# Reading the interface between a nanobody and a Flavobacterium protein

A leucine on a surface loop marks this site, offering a hydrophobic side chain to pack against and a backbone to hydrogen-bond with. It belongs to our target, a carboxypeptidase regulatory-like domain-containing protein from Flavobacterium. Every structure and binding change here is a computational prediction, not an experimental observation.

Target sequence: MKRLTGIIITALFISCDCYRVVTGITIAKETKAPIKDVLVYNKKDKEYTNVYTDSLGDFKLADINGGILRCPPMNIVIEAEGYVIKEDTIPAGSNKIIELEKIKTN

Starting nanobody: QLQLVESGGGLVQAGGSLRLSCTASGSAEFVGWFRQGPGKEREFVAYIEGTGTNTYYADSVKGRFTISRDNAKNTLYLQMNSLKSEDTAVYYCAAFFERGDNVSRVWGKGTRVTVSS

The two are predicted to dock like this:
Amino acid sequence: MKRLTGIIITALFISCDCYRVVTGITIAKETKAPIKDVLVYNKKDKEYTNVYTDSLGDFKLADINGGILRCPPMNIVIEAEGYVIKEDTIPAGSNKIIELEKIKTN
Amino acid sequence: QLQLVESGGGLVQAGGSLRLSCTASGSAEFVGWFRQGPGKEREFVAYIEGTGTNTYYADSVKGRFTISRDNAKNTLYLQMNSLKSEDTAVYYCAAFFERGDNVSRVWGKGTRVTVSS
């Protein structure tokens, strides 16, 4: 009785790691031109989960994350010189267009 | 899925002109024209808003190239005047395509432009 109960309880509480990939395209809001060399990182893991966009504004972030039934969305931060810092959330396996606003300077 | 087909490329002498066309298989949110020169990364050339009102150009082509669109024909155009050898590239049009929560950038096959001196 206790061994069967323990197995059932253990199975109900087992969480699974998942391979999470998110992608996107960084563009200037006004011109729609792609932005190269934009820093994109997982808000919770800047040091190890970060990337810079290529000349077409493309980025890909991947990590191993714990989840129940599915990978949770990734909360990301997007930083580029001369642009307002932006935060966003991308569902696992999804691609998103990220529009950045220029910081107004004189 | 959205398909884009470019045309109008060819060999032209410096100072000449070419007109590129890009036809979409359906209604498209065009993101404009790009190009990739020999040994270079693909770069932005020009964008036109869906209304046709506002246009934006890379500095290298400003004043020489004109982007336009015909929404009834699902077609994007690039008029290239005063061509220089630096304009030699494969030219691509691009559009956004939405499927569920995903947005992707769709490319045409490209059309080659060669500018000889």
């Amino acid at each position: 009785m206790k061994r069967l109960t323990g197995i059932i309880i253990t199975a109900l509480f087992i969480s699974c790691d998942c391979y999470r990939v998110v992608t996107g395209i960084t563009i200037a809001k006004e011109t729609k031109a792609p932005i190269k060399d934009v820093l994109v990182y997982n808000k919770k893991d800047k040091e190890y989960t970060n990337v810079y966009t290529d000349s077409l504004g493309d980025f890909k972030l991947a990590d191993i994350n714990g989840g129940i039934l599915r990978c949770p969305p990734m909360n990301i931060v997007i930083e580029a010189e001369g642009y307002v810092i932006k935060e966003d959330t991308i569902p696992a396996g999804s691609n998103k267009i990220i529009e950045l606003e220029k910081i107004k300077t004189n | 899925q959205l398909q884009l087909v470019e045309s109008g490329g060819g060999l032209v002498q410096a100072g000449g002109s070419l007109r590129l066309s890009c036809t979409a298989s359906g209604s498209a949110e065009f993101v404009g024209w790009f190009r990739q020169g020999p040994g270079k990364e693909r770069e932005f050339v020009a964008y036109i808003e869906g209304t046709g009102t506002n246009t934006y150009y890379a500095d290298s082509v400003k004043g020489r190239f004109t982007i336009s669109r015909d929404n009834a024909k699902n077609t994007l155009y690039l008029q290239m005047n005063s061509l220089k050898s630096e304009d030699t590239a494969v030219y691509y049009c691009a559009a956004f395509f939405e499927r569920g929560d995903n947005v992707s950038r769709v490319w045409g096959k490209g059309t080659r432009v060669t500018v000889s001196s």

Numbering runs sequentially along each chain and follows no antibody scheme. At the start, binder F34, R42 and W107 surround that leucine, target L56, while the nanobody's CDR3 loop lies along the target strand carrying N95 and I97. Each variant is built on and compared with the baseline, the best design so far. All substitutions are in the binder.

## Y47W/Y56H/F96Y/N102S

Binder Y47 and Y56 together cover target E30, T31 and K32. Binder F96 touches target I27 and I97, and binder N102 hydrogen-bonds to the backbone of target N95. The variant scores below the starting design, which remains the baseline. It has no reliably modelled pose, so contacts cannot explain the loss.

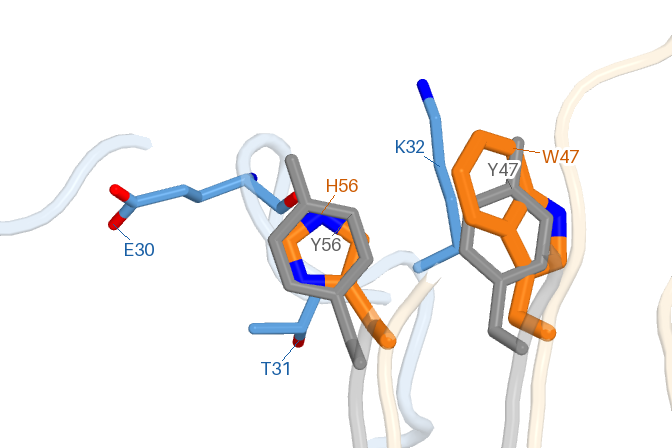
Y56H and Y47W beside target E30, T31 and K32, with old side chains gray, new ones orange and target residues blue. Only one of the repeated predictions is pictured each time, with dashes for its possible hydrogen bonds; the text counts only contacts that most of the models share.

## G50E/F96L/D101Y/V103A

In the binder, G50 has no stable partner, F96 rests on target I27 and I97, and D101 grazes target N95. Binder V103 hydrogen-bonds through its backbone to target N95 and touches target I97. These substitutions are predicted to strengthen binding, and all are carried forward.

Binder Y101 now meets target P91, while L96 keeps only target I97. Binder A103 retains the valine's contacts, E50 finds no partner, and V31 reaches target K32. An aromatic ring against proline is a plausible gain, but no substitution can be credited separately.

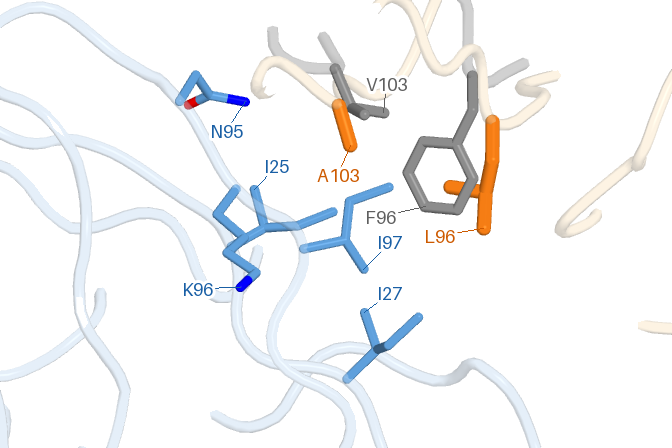
V103A and F96L with target I25, I27, N95, K96 and I97.

## A103Y/S104Q

Binder A103 pairs its backbone with target N95 and sits against target I97, while binder S104 only brushes both. The predicted effect is strongly negative, and no dependable pose emerges. A tyrosine may be too bulky where the backbones meet, although the glutamine could also contribute.

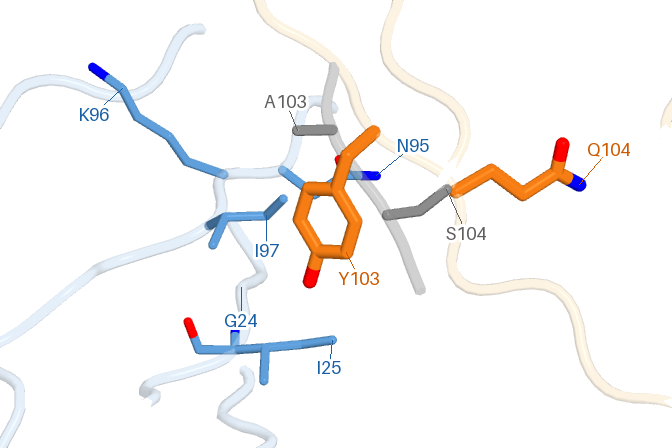
A103Y and S104Q with target G24, I25, N95, K96 and I97.

## F30L

Binder F30 makes no lasting contact with the target. With leucine here, the variant scores above the baseline and replaces it.

Binder L30 and Y56 both gain contact with target K32. Binder E41 adds a salt bridge to target K36, and binder E98 a hydrogen bond to the backbone of target I97. In exchange, binder V31 leaves target K32, Y47 leaves target T31, and N102 loses its side-chain bond to target N95. Leucine may fit the lysine's hydrocarbon stem better and let the whole interface resettle.

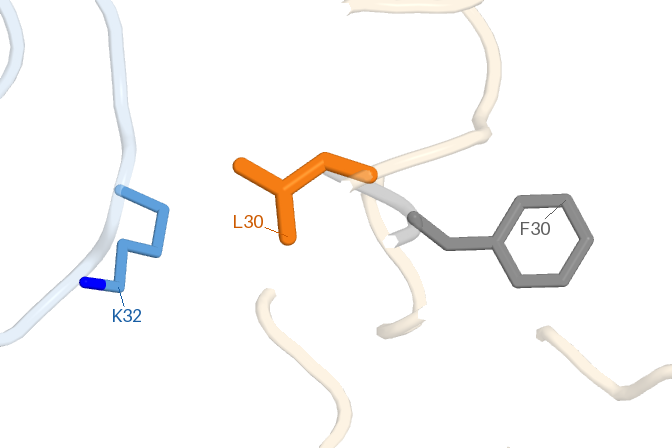
F30L beside target K32.

## L30H/Y47R/E98T/Y101L

Binder L30 and Y47 flank target K32, and binder E98 engages target I97. In this baseline, binder Y101 lies across target I90, P91, S94 and K96 and pairs its backbone with target N95. The variant is predicted to weaken binding greatly and cannot be placed with confidence. Arginine beside the target lysine may be repelled, though that is only one possible cause.

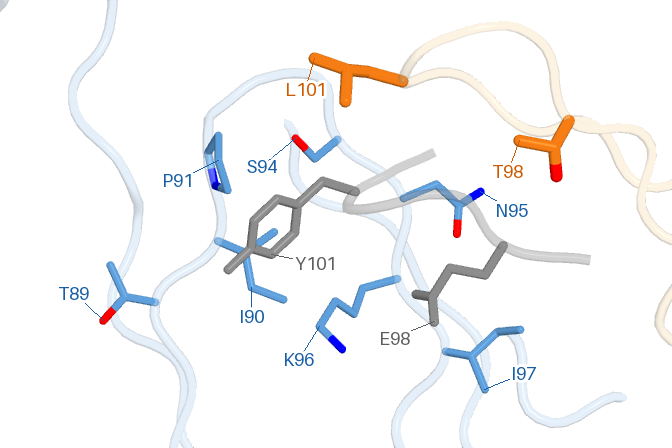
Y101L and E98T laid onto the baseline pose, with target T89, I90, P91, S94, N95, K96 and I97.

## L96W/R105D

Binder L96 touches target I97. Binder R105 lies against target I25, hydrogen-bonds to the backbone of target L56 and forms a salt bridge with target D58. This pair scores far below the baseline. No trustworthy pose results, but aspartate facing aspartate should be unfavorable, and tryptophan may add crowding.

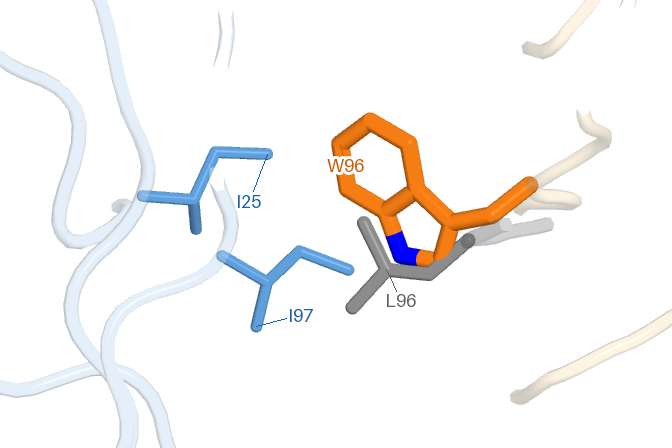
L96W laid onto the baseline pose, with target I25 and I97.

## A103G/R105K

Binder A103 nestles against target N95, K96 and I97, while binder R105 links target I25, L56 and D58. The predicted effect is large and negative, and the pose is uncertain. Lysine keeps the charge but lacks arginine's flat array of hydrogen-bond donors, while glycine removes a methyl group and loosens the backbone. Either could matter.

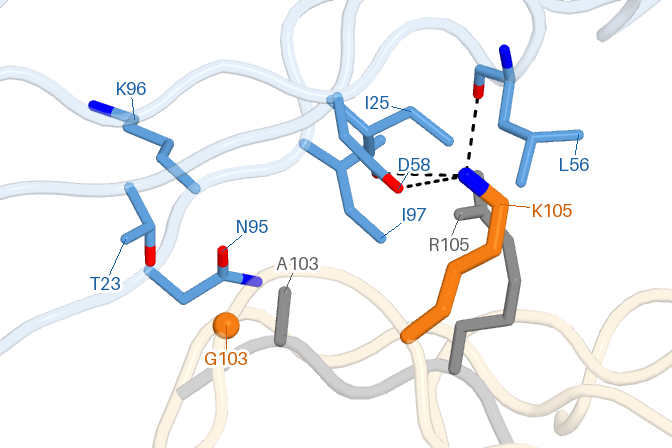
R105K and A103G with target T23, I25, L56, D58, N95, K96 and I97.

## L30W/R105V

Binder L30 leans on target K32, and binder R105 reaches past target I25 to L56 and D58. Replacing both is predicted to weaken binding sharply. The model settles on no convincing arrangement. Valine cannot make the arginine's polar bonds, but its effect is confounded with that of the bulky tryptophan.

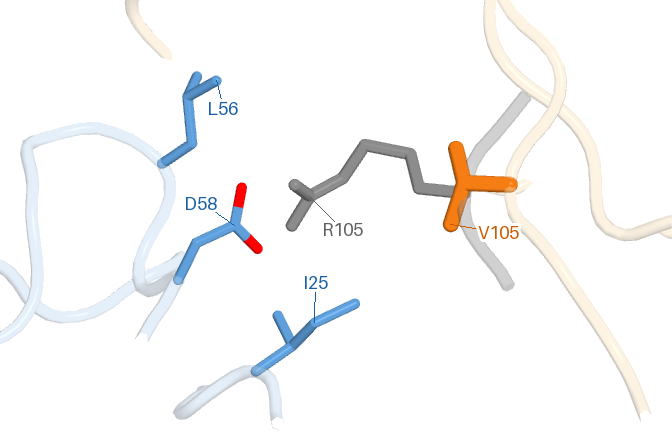
R105V laid onto the baseline pose, with target I25, L56 and D58.

## R105L

Here only binder R105, the partner of target I25, L56 and D58, changes. The variant scores far below the baseline and lacks a reliable pose. Since the substitution stands alone, it suggests that hydrophobic packing cannot replace the arginine's salt bridge and hydrogen bond.

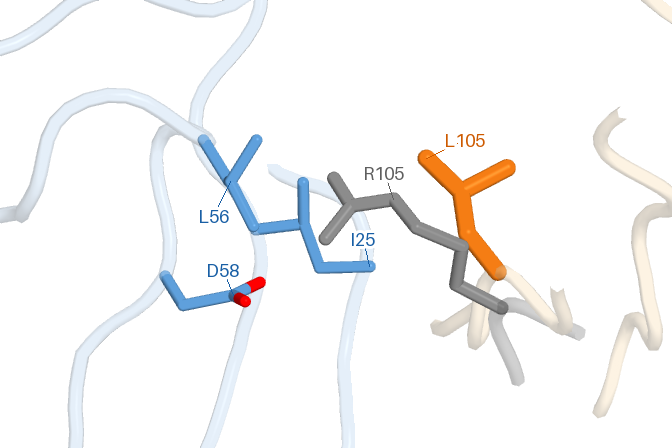
R105L laid onto the baseline pose, with target I25, L56 and D58.

## Y56V

Binder Y56 covers target T31 and K32. Valine has a strongly negative predicted effect.

Binder V56 reaches only target T31, which binder Y47 also regains. Farther away, binder E41 loses its salt bridge to target K36 and its packing with target S55, and binder N102 loses a backbone bond to target N95. The broad ring probably helps hold the nanobody at an angle that supports these distant contacts.

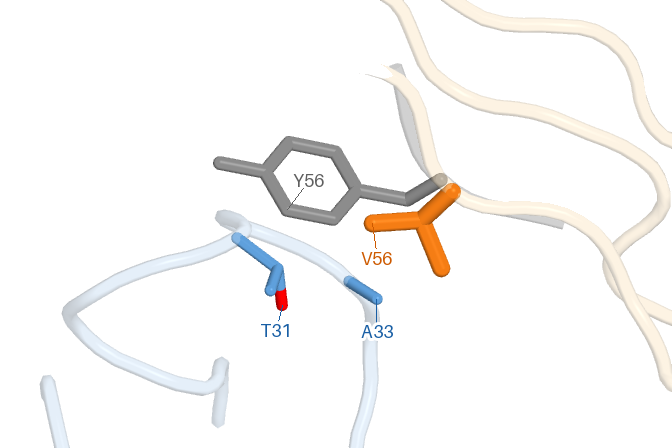
Y56V with target T31 and A33, the old binder laid onto the new pose.

## L96F/R105K

Binder L96 contacts target I97, and binder R105 engages target I25, L56 and D58. Together the substitutions are predicted to weaken binding severely, leaving the pose unresolved. Phenylalanine at binder position 96 fits in the starting design, so suspicion falls on the lysine, although this variant does not isolate it.

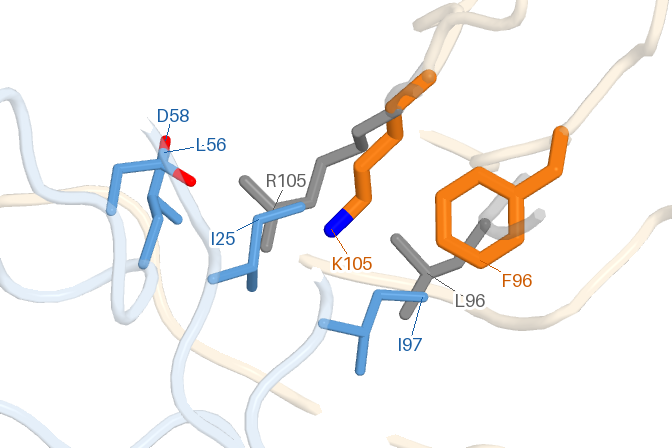
R105K and L96F laid onto the baseline pose, with target I25, L56, D58 and I97.

## L30P/L96I/Y101I/N102Q

Binder L30 touches target K32, L96 touches target I97, and Y101 spreads over the surface around target P91. Binder Y101 and N102 both make backbone bonds to target N95. The variant scores far below the baseline. Proline and the β-branched isoleucines may distort the backbone, but without a credible pose the cause stays open.

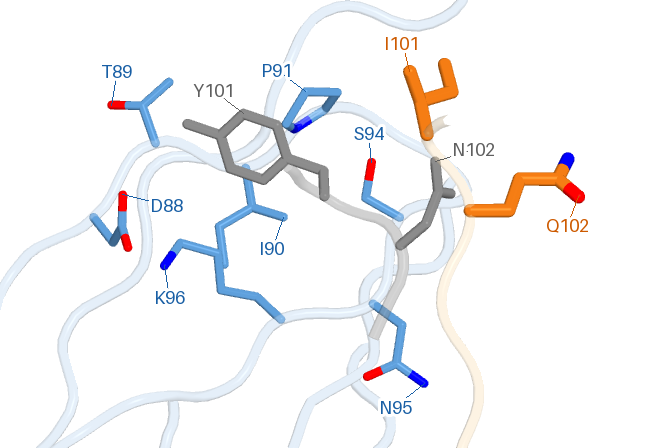
Y101I and N102Q laid onto the baseline pose, with target D88, T89, I90, P91, S94, N95 and K96.

## A103W/R105I

Binder A103 lies close against target N95 through I97, and binder R105 spans target I25, L56 and D58. The predicted effect is heavily negative, with no secure placement. Tryptophan may push the paired backbones apart, while isoleucine removes the charge that complements target D58.

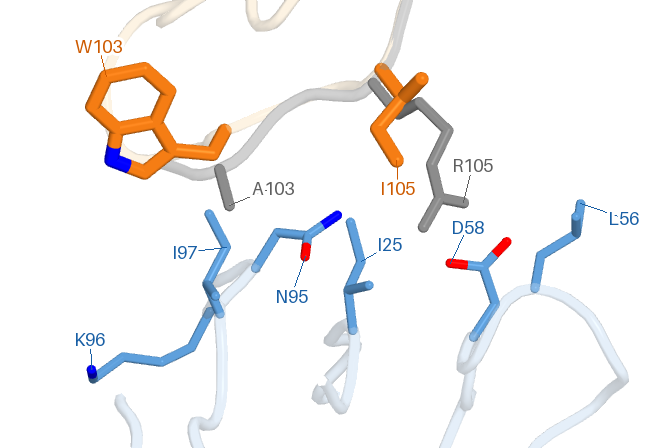
A103W and R105I laid onto the baseline pose, with target I25, L56, D58, N95, K96 and I97.

## R105Y

Binder R105 combines packing against target I25 with polar bonds to target L56 and D58. Tyrosine is predicted to weaken binding greatly.

Binder Y105 still touches target I25, but both polar bonds disappear, and binder Y101 loses contact with target K96. Because packing at position 105 survives, the arginine's charged head appears to be the important part.

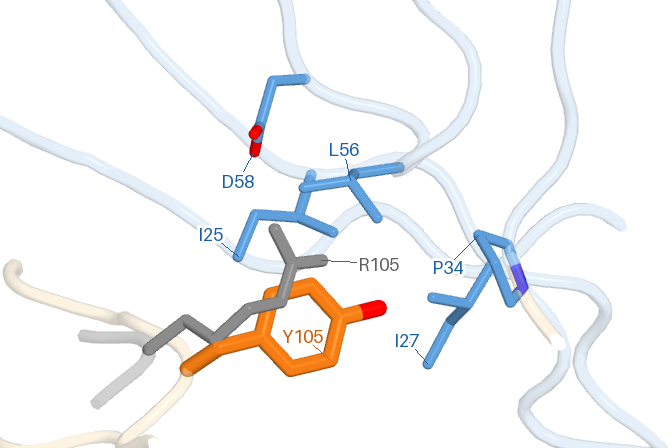
R105Y with target I25, I27, P34, L56 and D58.

## T53G/S104K

Neither binder T53 nor S104 touches the target consistently in this baseline. The predicted effect is positive, and both substitutions join the baseline.

Binder G53 makes no stable contact, K104 only skims target N95, and the backbone of A103 gains a hydrogen bond to that same asparagine. These contacts explain little. An indirect effect on loop shape is possible, from either substitution.

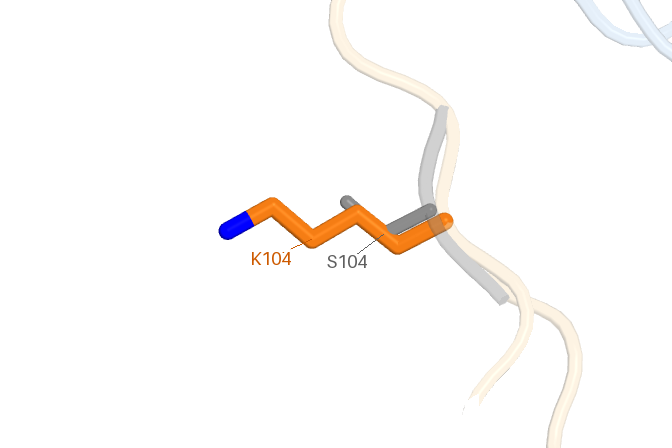
S104K, with no target residue near enough to be drawn.

## R105T

In the new baseline, binder R105 still engages target I25, L56 and D58. The threonine variant scores far below it and yields no well-defined pose. Threonine can form hydrogen bonds, but it is uncharged and probably too short to reach the arginine's partners.

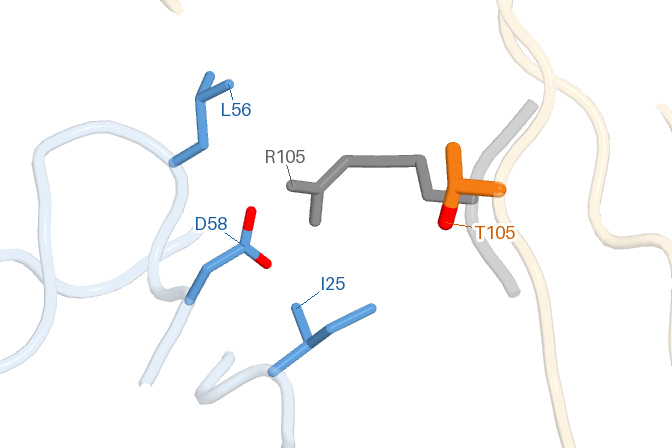
R105T laid onto the baseline pose, with target I25, L56 and D58.

## N54S/F97L/Y101D/N102Q

Binder N54 has no regular partner, and F97 grazes target I97. Binder Y101 rests on target P91, S94 and K96 and, like N102, pairs its backbone with target N95. This set is predicted to weaken binding by a wide margin.

Binder S54 and L97 remain as uninvolved as their predecessors. Binder D101 keeps the backbone pairing and both touches and hydrogen-bonds to target S94, but loses target P91 and K96. Binder Q102 trades its backbone pairing for hydrogen bonds to target N95 and the backbone of target G93. Binder E98 also loses the packing and salt bridge it has with target K96 in the baseline. The new polar bonds apparently do not repay these losses.

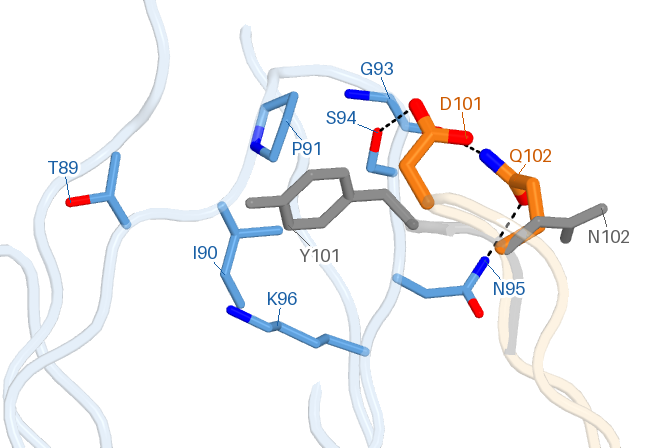
Y101D and N102Q with target T89, I90, P91, G93, S94, N95 and K96.

## The resulting design

The best design carries F30L/G50E/T53G/F96L/D101Y/V103A/S104K. It scores far above the starting nanobody, and its interface is predicted with confidence.

Final sequence: QLQLVESGGGLVQAGGSLRLSCTASGSAELVGWFRQGPGKEREFVAYIEETGGNTYYADSVKGRFTISRDNAKNTLYLQMNSLKSEDTAVYYCAALFERGYNAKRVWGKGTRVTVSS

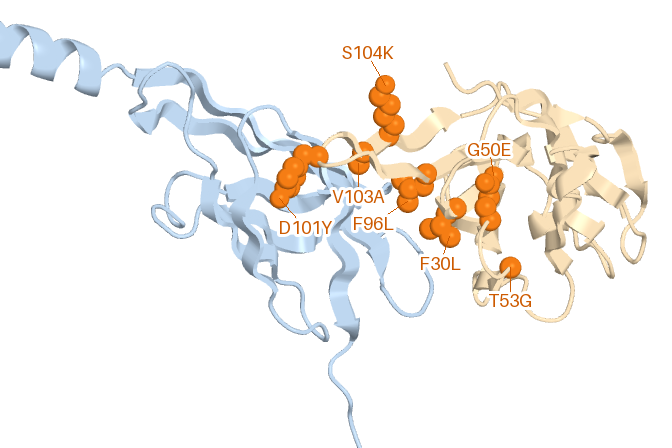
The whole final complex, with the target pale blue, the binder pale orange and side chains that differ from the start as orange spheres.

## What this target wants

The predictions most clearly favor arginine at binder position 105, where a single side chain serves target I25, the backbone of L56 and D58. Leucine, tyrosine and threonine each cause a large predicted loss on their own. Lysine also fares poorly, though it is only tested alongside other substitutions.

Along the target strand from N95 to I97, they favor backbone pairing by binder residues 101 to 103, with a small side chain at 103. The best design also has tyrosine at 101 over target P91, leucine at 96 against target I97 and glutamate at 98 facing target K96. These preferences are less certain because they come from combined substitutions.

On the target loop around K32, they favor leucine over phenylalanine at binder position 30 and tyrosine over valine at 56, with binder Y47 alongside. Binder F34, E41, R42, F44 and W107 complete the surface around target P34 and L56, but are never varied.

The changes to avoid, on these predictions, are replacing binder R105, shrinking binder Y56 and, more tentatively, crowding position 103 or giving up the ring at 101.